Nanobody design against a carrier domain-containing protein from Actinoplanes utahensis

Target sequence: MGMGEAQPTEEAVLAMWAGILPHSPGPGVDFFDAGGQSLHLVQFLQQVYQRYRVDLEVTELFAEEFTARRAAAVIARAMEADAEVDDLADRLADLPEEEVMALLSDQTVEG

Starting nanobody, numbered sequentially along the chain: QVQLVESGGGLVQAGGSLRLSCAASGFTLSRSLTAWYRQAPGKEREWVAAIKGSDGSTKYADSVKGRFTISRDNAKNTVYLQMNSLKPEDTAVYYCYVVRYGSYWGQGTQVTVSA

Predicted starting complex, target first:
């Protein structure tokens, strides 16, 4: 859904930050080093939801430097994970019970 | 660290009810596919029900339709399986299974339905 619309690129994130932060950060600058504060983070997360329909894991965002490139990658990963869940859910609807068991049992627990 | 904790299993007489819970920590279920599986002694693990956290849509195995209800509480990061009109053939270890960024199994909770 929405295929071919805006993709989460570094450029797209920088454009969002330019509208949120008091000064446009350069490429590679961490959100907080560029003057970002809690209010700006909330605004960013709201814009991400509105545009891409994903809720970001805040712990993932803060695991490394919070640059526009890294934020774009986190958004893309969240969109891909949602798509994989949707695809699996759709395939479960169309499969016999035995085939659903085989499909799901091939997946392993990872830490 | 991702953890799934099942609870709510136990011993119940036929015709009775139990509610199983699967609580997650380390990630959120609101964007995940969550399913319940069960494994009876001497049998293969079988799918029971699934719920998509994002929109609440559900699916059920034919053997449990009308008796079991899967639901979620995204605020508590928990998925439930309400089991009504239990039969001895529902006796099994019930496992929570979650898909998002990989897949995860819980340790299981025993449900025993006596005649």
């Amino acid at each position: 859904m929405g295929m071919g619309e805006a993709q989460p690129t570094e450029e797209a994130v920088l454009a969002m930050w330019a509208g949120i932060l008091p000064h446009s950060p350069g490429p590679g600058v961490d959100f907080f080093d560029a003057g970002g504060q809690s209010l700006h983070l909330v605004q960013f997360l709201q814009q991400v939801y509105q545009r891409y329909r994903v809720d970001l894991e805040v712990t993932e965002l803060f695991a490394e430097e919070f640059t526009a490139r890294r934020a774009a990658a986190v958004i893309a990963r969240a969109m891909e994970a949602d798509a994989e869940v949707d695809d699996l859910a759709d395939r479960l609807a169309d499969l016999p019970e035995e085939e659903v068991m085989a499909l799901l049992s091939d997946q392993t627990v990872e830490g | 660290q991702v953890q799934l904790v099942e609870s709510g299993g136990g011993l119940v007489q036929a015709g009775g009810s139990l509610r199983l819970s699967c609580a997650a920590s380390g990630f959120t279920l609101s964007r995940s596919l969550t399913a319940w599986y069960r494994q009876a002694p001497g049998k293969e693990r079988e799918w029971v029900a699934a719920i998509k956290g994002s929109d609440g849509s559900t699916k059920y195995a034919d053997s449990v339709k009308g008796r079991f209800t899967i639901s979620r509480d995204n605020a508590k990061n928990t998925v439930y399986l309400q089991m009504n009109s239990l039969k001895p053939e529902d006796t099994a270890v019930y496992y929570c299974y979650v898909v998002r960024y990989g897949s995860y199994w819980g340790q299981g909770t025993q449900v025993t339905v006596s005649a």

All structures and outcomes here come from model predictions, and none has been measured in an experiment.

1. The first candidate makes two swaps in the starting binder, p.Ser32Ala in CDR1 and p.Tyr97Asn in CDR3. Ser32 grazes the target's Val85, and Tyr97 rests against its Leu104. The pair is expected to enhance affinity and becomes the template, the design that further swaps build on. Ala32 still only grazes Val85, and Asn97 has no stable contact. The benefit may be indirect, since binder Arg100 gains contacts with target Val85 and the Ala78 backbone.

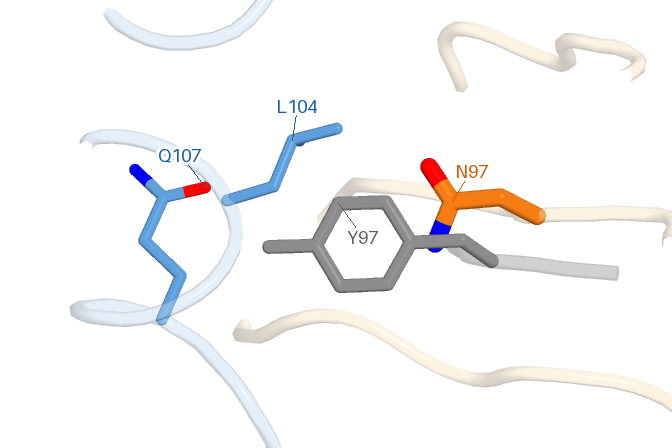
Binder swap p.Tyr97Asn near target Leu104 and Gln107, with the old side chain gray, the new one orange and target residues blue. Each close-up shows one of several predicted models, with close polar atoms joined by dashes; a bond that most other predictions lack is treated as absent in the text.

2. This candidate combines p.Ala50Trp in CDR2 with p.Ser103Ala in CDR3. Ala50 brushes target Leu92, while Ser103 lies against Gln107 and forms backbone hydrogen bonds with it and Val109. Predicted affinity stays about level, and the template is unchanged. Trp50 covers target Ala89, Leu92 and Ala93, but Ala103 lacks the backbone bonds, so gain and loss may cancel.

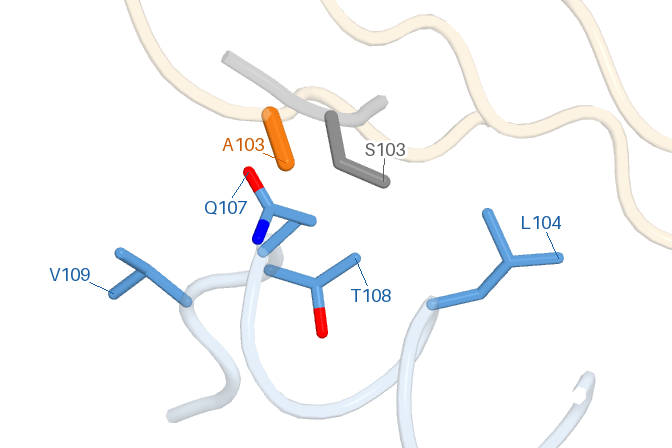
p.Ser103Ala beside target Gln107, Thr108 and Val109.

3. The swaps are p.Thr28Tyr in CDR1, plus p.Tyr101Asn and p.Ser103Thr in CDR3. On the target, Thr28 skims Glu57, Tyr101 packs against Arg77 and Ala81, and Ser103 bonds to the Gln107 and Val109 backbone. No real change in affinity is expected, and none is kept. Tyr28 adds contact with target Asp55 and Glu57, perhaps offsetting the looser fit of Asn101 and Thr103.

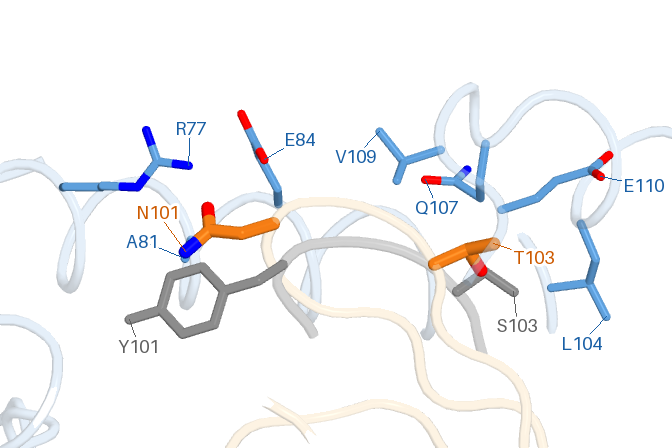
p.Ser103Thr and p.Tyr101Asn with target Arg77, Ala81, Gln107 and Val109.

4. Here p.Leu33Trp in CDR1 accompanies p.Tyr101Glu. Leu33 sits on target Leu88 and Ala89, and Tyr101 on Arg77 and Ala81. The candidate is expected to reduce affinity sharply and is dropped. No reliable binding pose emerges. Tryptophan may be too bulky for leucine's place against the helix, though the two swaps are not separated.

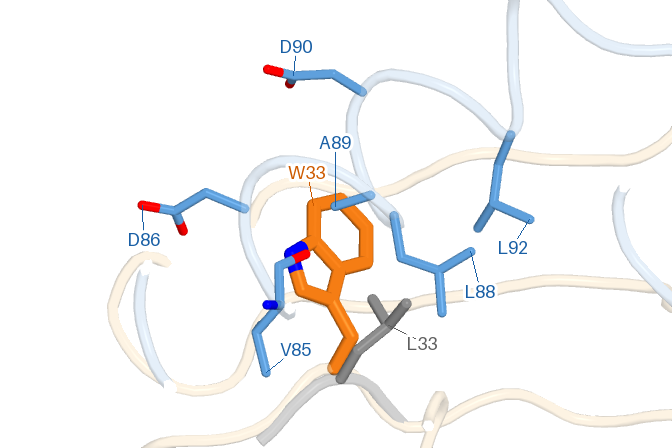
p.Leu33Trp laid onto the template's pose, near target Leu88, Ala89 and Leu92.

5. Two CDR3 positions change, through p.Asn97Tyr and p.Val99Tyr. Asn97 has no lasting partner, and Val99 contacts target Leu88. A reduction in affinity is expected, so the template stands. Tyr97 only brushes target Leu104 and Gln107, while Tyr99 spreads across Glu84, Val85 and Leu88. Binder Leu33 loses target Ala89, suggesting that the added bulk disturbs nearby packing.

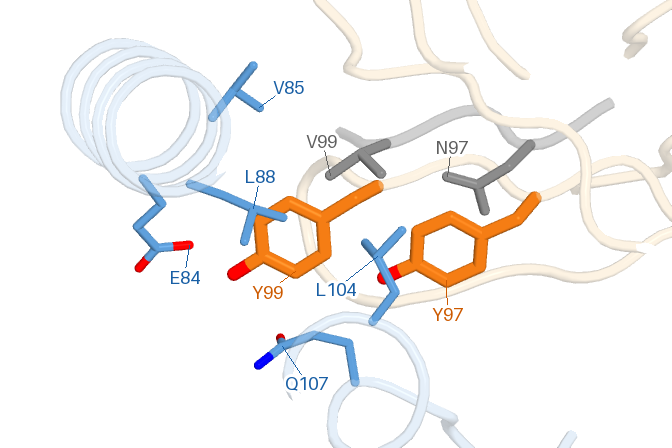
p.Val99Tyr and p.Asn97Tyr with target Glu84, Val85, Leu88 and Leu104.

6. This candidate carries p.Arg31Met and p.Leu33Ile in CDR1, with p.Tyr101Glu. Arg31 forms salt bridges with target Asp55 and Asp82 and a hydrogen bond to the Arg53 backbone. Leu33 touches target Leu88 and Ala89, and Tyr101 touches Arg77 and Ala81. Affinity is expected to hold steady, and the swaps are not adopted. Met31 lies against target Asp55 and Glu57, Ile33 also reaches Val85 and Leu92, and Glu101 pairs with Arg77, which together may repay the lost salt bridges. That Glu101 is tolerated here points to Trp33 as the problem in candidate 4.

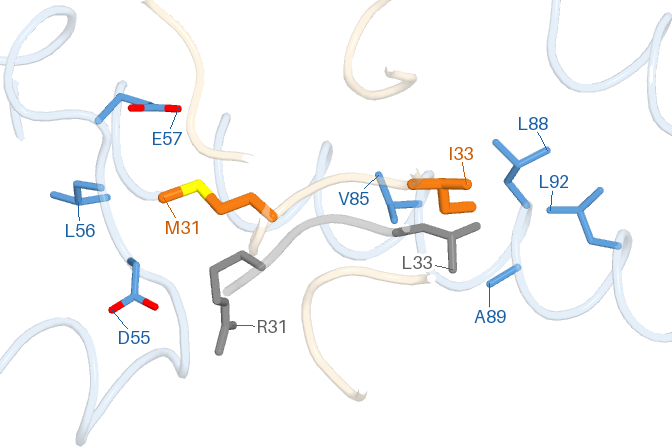
p.Arg31Met and p.Leu33Ile with target Asp55, Glu57, Leu88 and Leu92.

7. Next come p.Ala32Ser, p.Asn97Tyr and p.Val99Phe. Ala32 grazes target Val85, Asn97 holds nothing steadily, and Val99 meets Leu88. The set is expected to leave affinity much as it is, and the template remains. Phe99 contacts target Glu84, Val85, Leu88 and Gln107, while Ser32 and Tyr97 touch only lightly. The better showing relative to candidate 5 could reflect either the missing hydroxyl at 99 or the serine at 32.

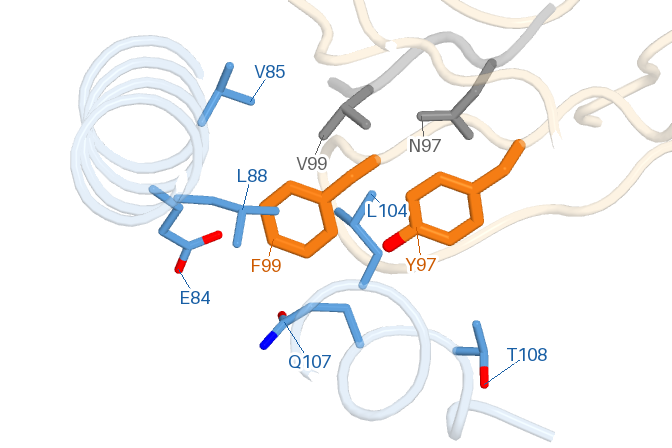
p.Val99Phe and p.Asn97Tyr with target Glu84, Leu88, Leu104 and Gln107.

8. The candidate joins p.Ala50Trp, p.Asn97Tyr and p.Tyr101Gln. Ala50 skims target Leu92, Asn97 has no regular contact, and Tyr101 leans on Arg77 and Ala81. Enhanced affinity is expected, and this becomes the template. Trp50 covers target Ala89, Leu92 and Ala93, Tyr97 packs on Leu104 and bonds to its backbone, and Gln101 retains Ala81. Binder Trp47 also gains target Glu97 and Met101. Broader hydrophobic burial is a plausible cause, although Trp50 and Tyr97 have each appeared before without a gain.

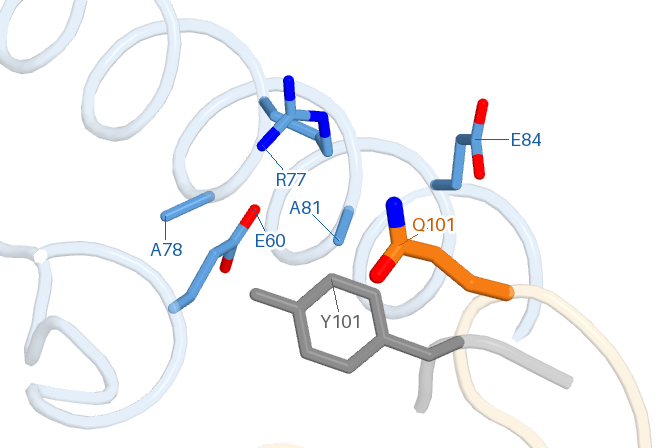
p.Tyr101Gln near target Arg77, Ala81 and Glu84.

9. Here p.Arg31Tyr is paired with p.Lys59Asp in CDR2. Arg31 bridges to target Asp55 and Asp82, and Lys59 donates hydrogen bonds to the backbone of Leu92, Ala93 and Leu95. The swaps are expected to reduce affinity greatly and are discarded. The model cannot place this binder with confidence. Both remove positive charge facing an acidic target, and aspartate would probably repel the carbonyls at the helix end that lysine binds.

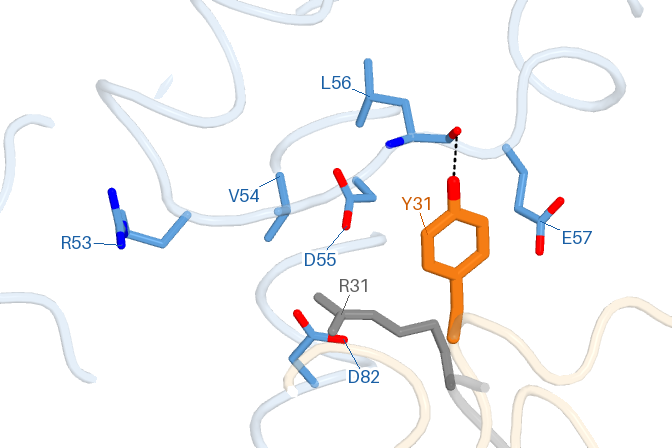
p.Arg31Tyr among target Arg53, Asp55, Glu57 and Asp82.

10. The swaps are p.Thr28Ser, p.Arg100Tyr in CDR3 and p.Gln101Tyr. Thr28 hydrogen-bonds to target Glu57, Arg100 lies along Ala81 and Val85 and pairs with Asp82, and Gln101 touches Ala81. A large reduction in affinity is expected, leaving the template in place. The pose shifts, Ser28 loses its partner, and binder Trp47 leaves target Glu97, Val100 and Met101. Tyr101 regains target Arg77, but Tyr100 holds only Ala81. Since earlier templates carry Tyr101, the lost salt bridge is a likelier cause, perhaps with the lost bond at 28.

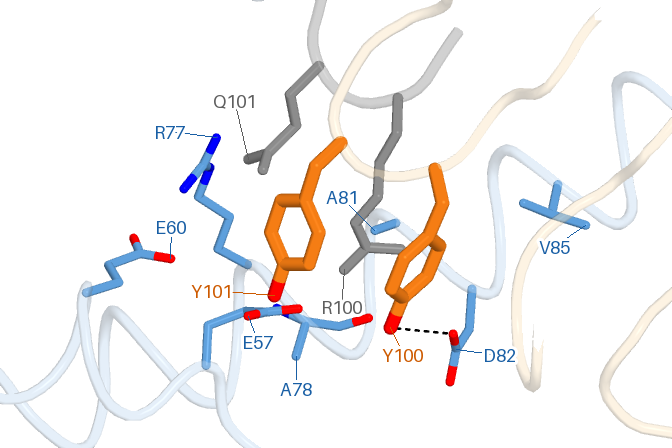
p.Gln101Tyr and p.Arg100Tyr with target Arg77, Ala81, Asp82 and Val85.

11. Neighbors in CDR1 change through p.Arg31Phe and p.Ala32Val. Arg31 engages target Arg53, Asp55 and Asp82, while Ala32 just reaches Val85. This pair is expected to reduce affinity steeply and is not kept. No dependable pose is found. A rigid, nonpolar ring may suit the acidic patch poorly, and valine could crowd the loop.

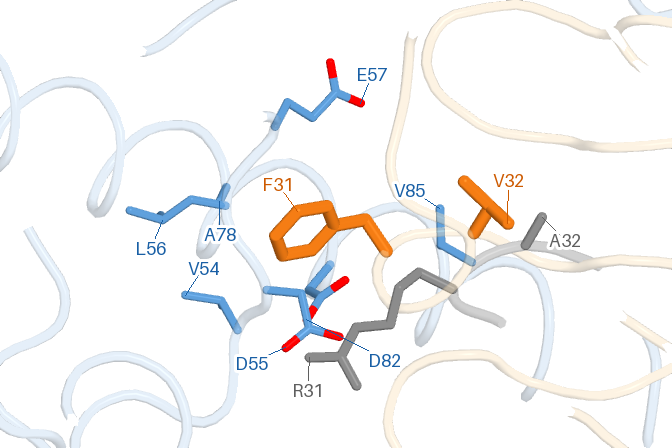
p.Arg31Phe and p.Ala32Val near target Asp55, Asp82 and Val85.

12. This candidate has p.Trp50Ala and p.Val99Tyr. Trp50 covers target Ala89, Leu92 and Ala93, and Val99 meets Leu88 and Gln107. Affinity is expected to fall, so the template stays. Tyr99 gains a hydrogen bond to target Glu84, but Ala50 merely brushes Leu92, and binder Trp47 loses target Val100 and Met101. Lost burial probably contributes, though Tyr99 also features in the decline of candidate 5.

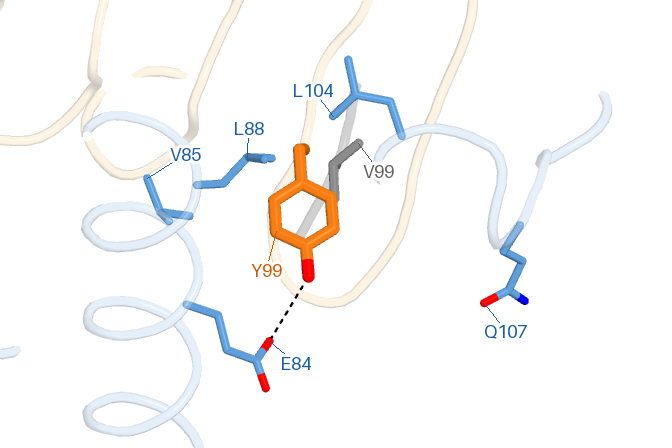
p.Val99Tyr beside target Glu84, Val85 and Leu88.

13. In CDR3, p.Val99Leu comes with p.Arg100Ser. Val99 touches target Leu88 and Gln107, and Arg100 spans Ala81, Val85 and Asp82. Greatly reduced affinity is expected, and both are set aside. The complex has no trustworthy pose. Serine offers neither arginine's reach nor its charge, which seems a bigger loss than the modest change at 99.

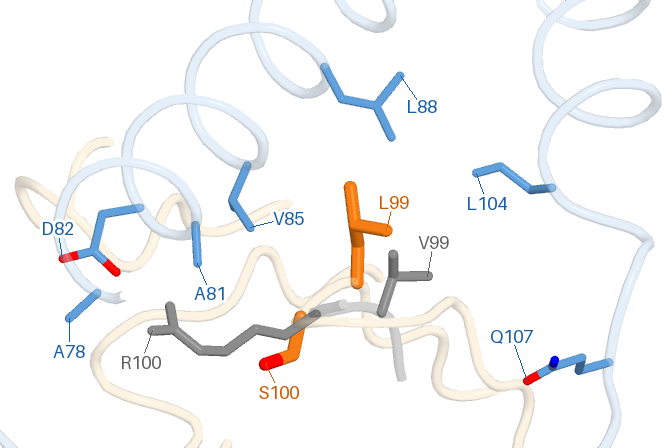
p.Val99Leu and p.Arg100Ser with target Ala81, Asp82, Val85 and Leu88.

14. The swaps are p.Leu33Asn and p.Arg100Pro. Leu33 rests on target Ala89 and Leu92, while Arg100 packs on Ala81 and Val85 and bridges to Asp82. They are expected to reduce affinity severely and go no further. The binder finds no convincing placement. Either could be responsible, since asparagine brings a polar amide to a hydrophobic patch, and proline removes the charge and constrains the loop.

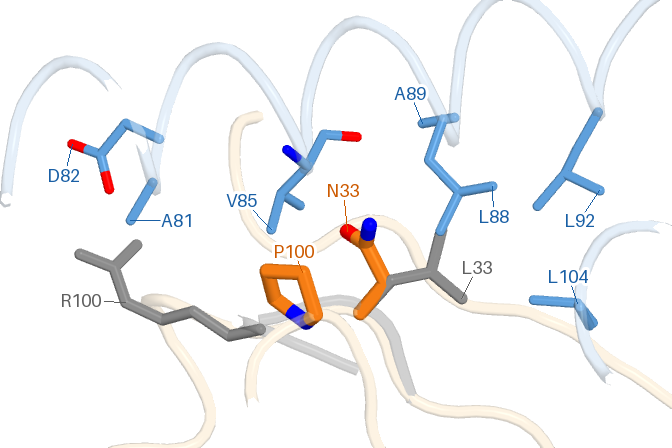
p.Leu33Asn and p.Arg100Pro laid onto the template's pose, near target Asp82, Ala89 and Leu92.

15. This candidate combines p.Arg31Val with p.Gly102His in CDR3. Arg31 binds target Arg53, Asp55 and Asp82, and Gly102 lightly touches Gln107 and Glu110. The expected result is a large drop in affinity, so the template is retained. Val31 only grazes target Asp82 and Val85, and His102 has no stable partner. Valine is probably too short, and the loop may need glycine's flexibility.

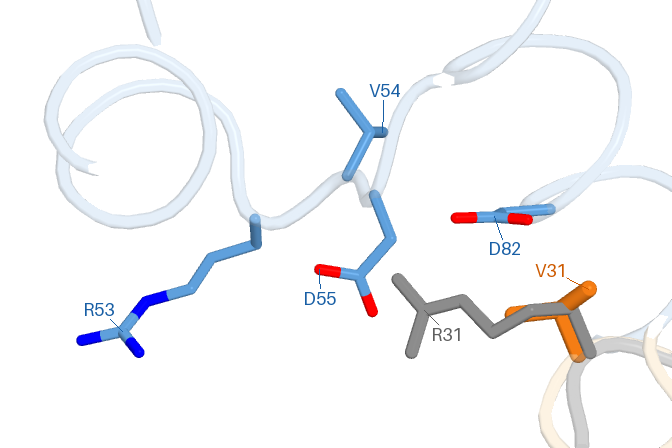
p.Arg31Val near target Arg53, Asp55 and Asp82.

16. Here the swaps are p.Arg31Lys and p.Ser103Ala. Arg31 bridges to target Asp55 and Asp82 and bonds to the Arg53 backbone, while Ser103 bonds to the backbone of Gln107 and Thr108. The candidate is expected to enhance affinity and takes over as template. Lys31 gives up the salt bridges but packs on target Asp55 and bonds to its backbone. Ala103 pairs backbone to backbone with target Thr108 and Glu110, and binder Trp50 and Trp105 gain target Leu104 and Val109, respectively. A better fit to the target's tail may explain the gain, though neither swap is tested alone.

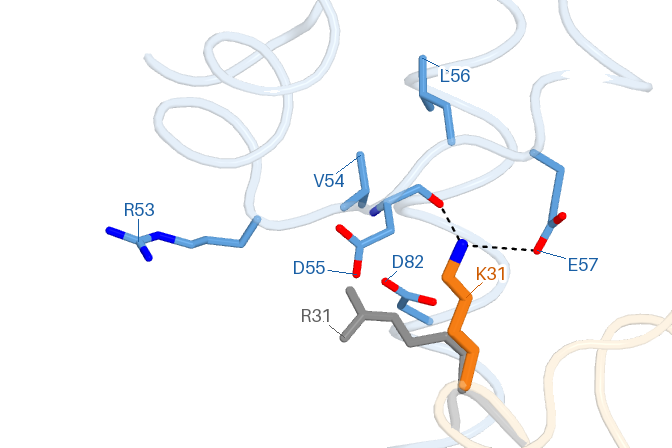
p.Arg31Lys among target Arg53, Asp55, Glu57 and Asp82.

17. The candidate carries p.Ala35Gln in CDR1 and p.Gly102Asn. Ala35 skims target Leu104, and Gly102 skims Thr108 and Glu110. Affinity is expected to be much reduced, and neither is carried forward. Gln35 only brushes target Leu92 and Leu104, Asn102 holds nothing steadily, and binder Tyr37 loses its hydrogen bond to target Ser105. Glutamine may crowd a hydrophobic spot, and replacing Gly102 again coincides with a large loss.

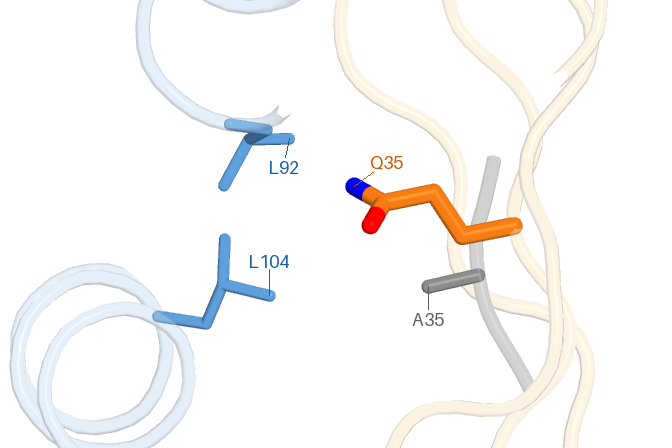
p.Ala35Gln near target Leu92 and Leu104.

18. Next, p.Leu33Gly joins p.Val99Leu. Leu33 contacts target Ala89 and Leu92, and Val99 contacts Leu88 and Gln107. The pair is expected to reduce affinity drastically and is dropped. Its pose is unresolved. Glycine would leave a gap against the helix, but Leu99 also appears in candidate 13 and may share the responsibility.

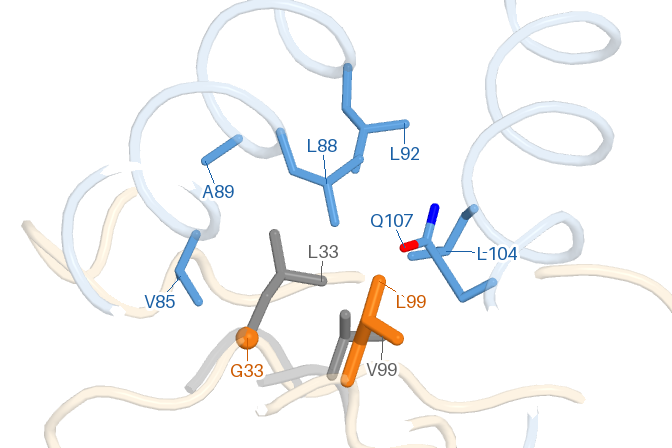
p.Val99Leu and p.Leu33Gly laid onto the template's pose, near target Leu88, Ala89 and Leu92.

19. The swaps are p.Lys52Tyr in CDR2 and p.Ala103Ser. Lys52 forms a salt bridge with target Asp86 and touches Ala89, while Ala103 pairs with the Thr108 and Glu110 backbone. Reduced affinity is expected, and the template stands. Tyr52 hydrogen-bonds to target Asp86 without the charge pairing, Ser103 bonds to the Gln107 and Val109 backbone instead, and binder Trp50 loses target Ala89 and Leu104. Both the lost charge and the altered grip on the tail may matter.

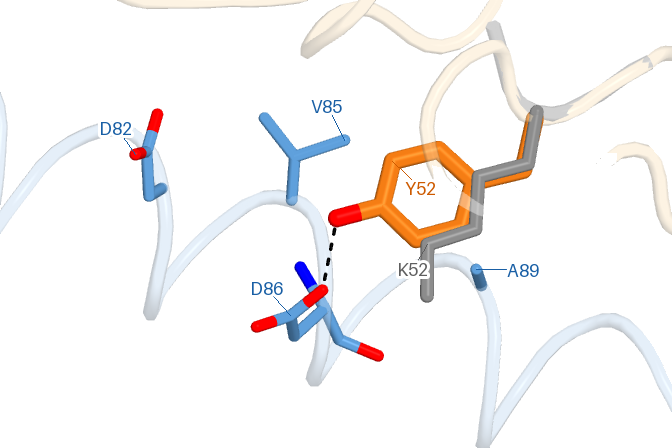
p.Lys52Tyr beside target Val85, Asp86 and Ala89.

The best design overall is candidate 16, with a confidently modelled interface and a predicted affinity far above the start. Its net swaps are p.Arg31Lys, p.Ser32Ala, p.Ala50Trp, p.Tyr101Gln and p.Ser103Ala.

Final sequence: QVQLVESGGGLVQAGGSLRLSCAASGFTLSKALTAWYRQAPGKEREWVAWIKGSDGSTKYADSVKGRFTISRDNAKNTVYLQMNSLKPEDTAVYYCYVVRQGAYWGQGTQVTVSA

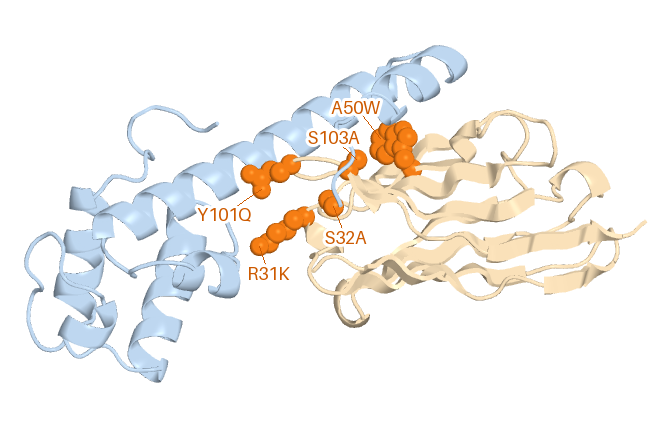
The whole final complex, with the target pale blue, the binder pale orange and side chains that differ from the start as orange spheres.

The predictions favor a binder that covers the target's hydrophobic helical surface, from Leu88 to Leu104. On the binder, that means a medium aliphatic residue at 33 (leucine or isoleucine), valine at 99, and aromatics at 50 and 97, supported by framework Tyr37 and Trp47.

Around this patch they favor positive charge, with binder Arg100 against target Asp82, Lys52 against Asp86, and Lys59 on the backbone of Leu92, Ala93 and Leu95. Binder position 31, beside target Asp55, suits a long, flexible side chain: lysine appears in the best design, while arginine and methionine are tolerated. Near the target's tail, small binder residues do best, with Gly102 retained and Ala103 pairing through its backbone. Binder position 101 is more forgiving.

Because the swaps come in groups, the warnings are inferences. The predictions argue against aromatics or valine at binder position 31, very large, polar or absent side chains at 33, tyrosine or leucine at 99, enlarging Ala35 or Gly102, and removing the positive charge at 52, 59 or 100.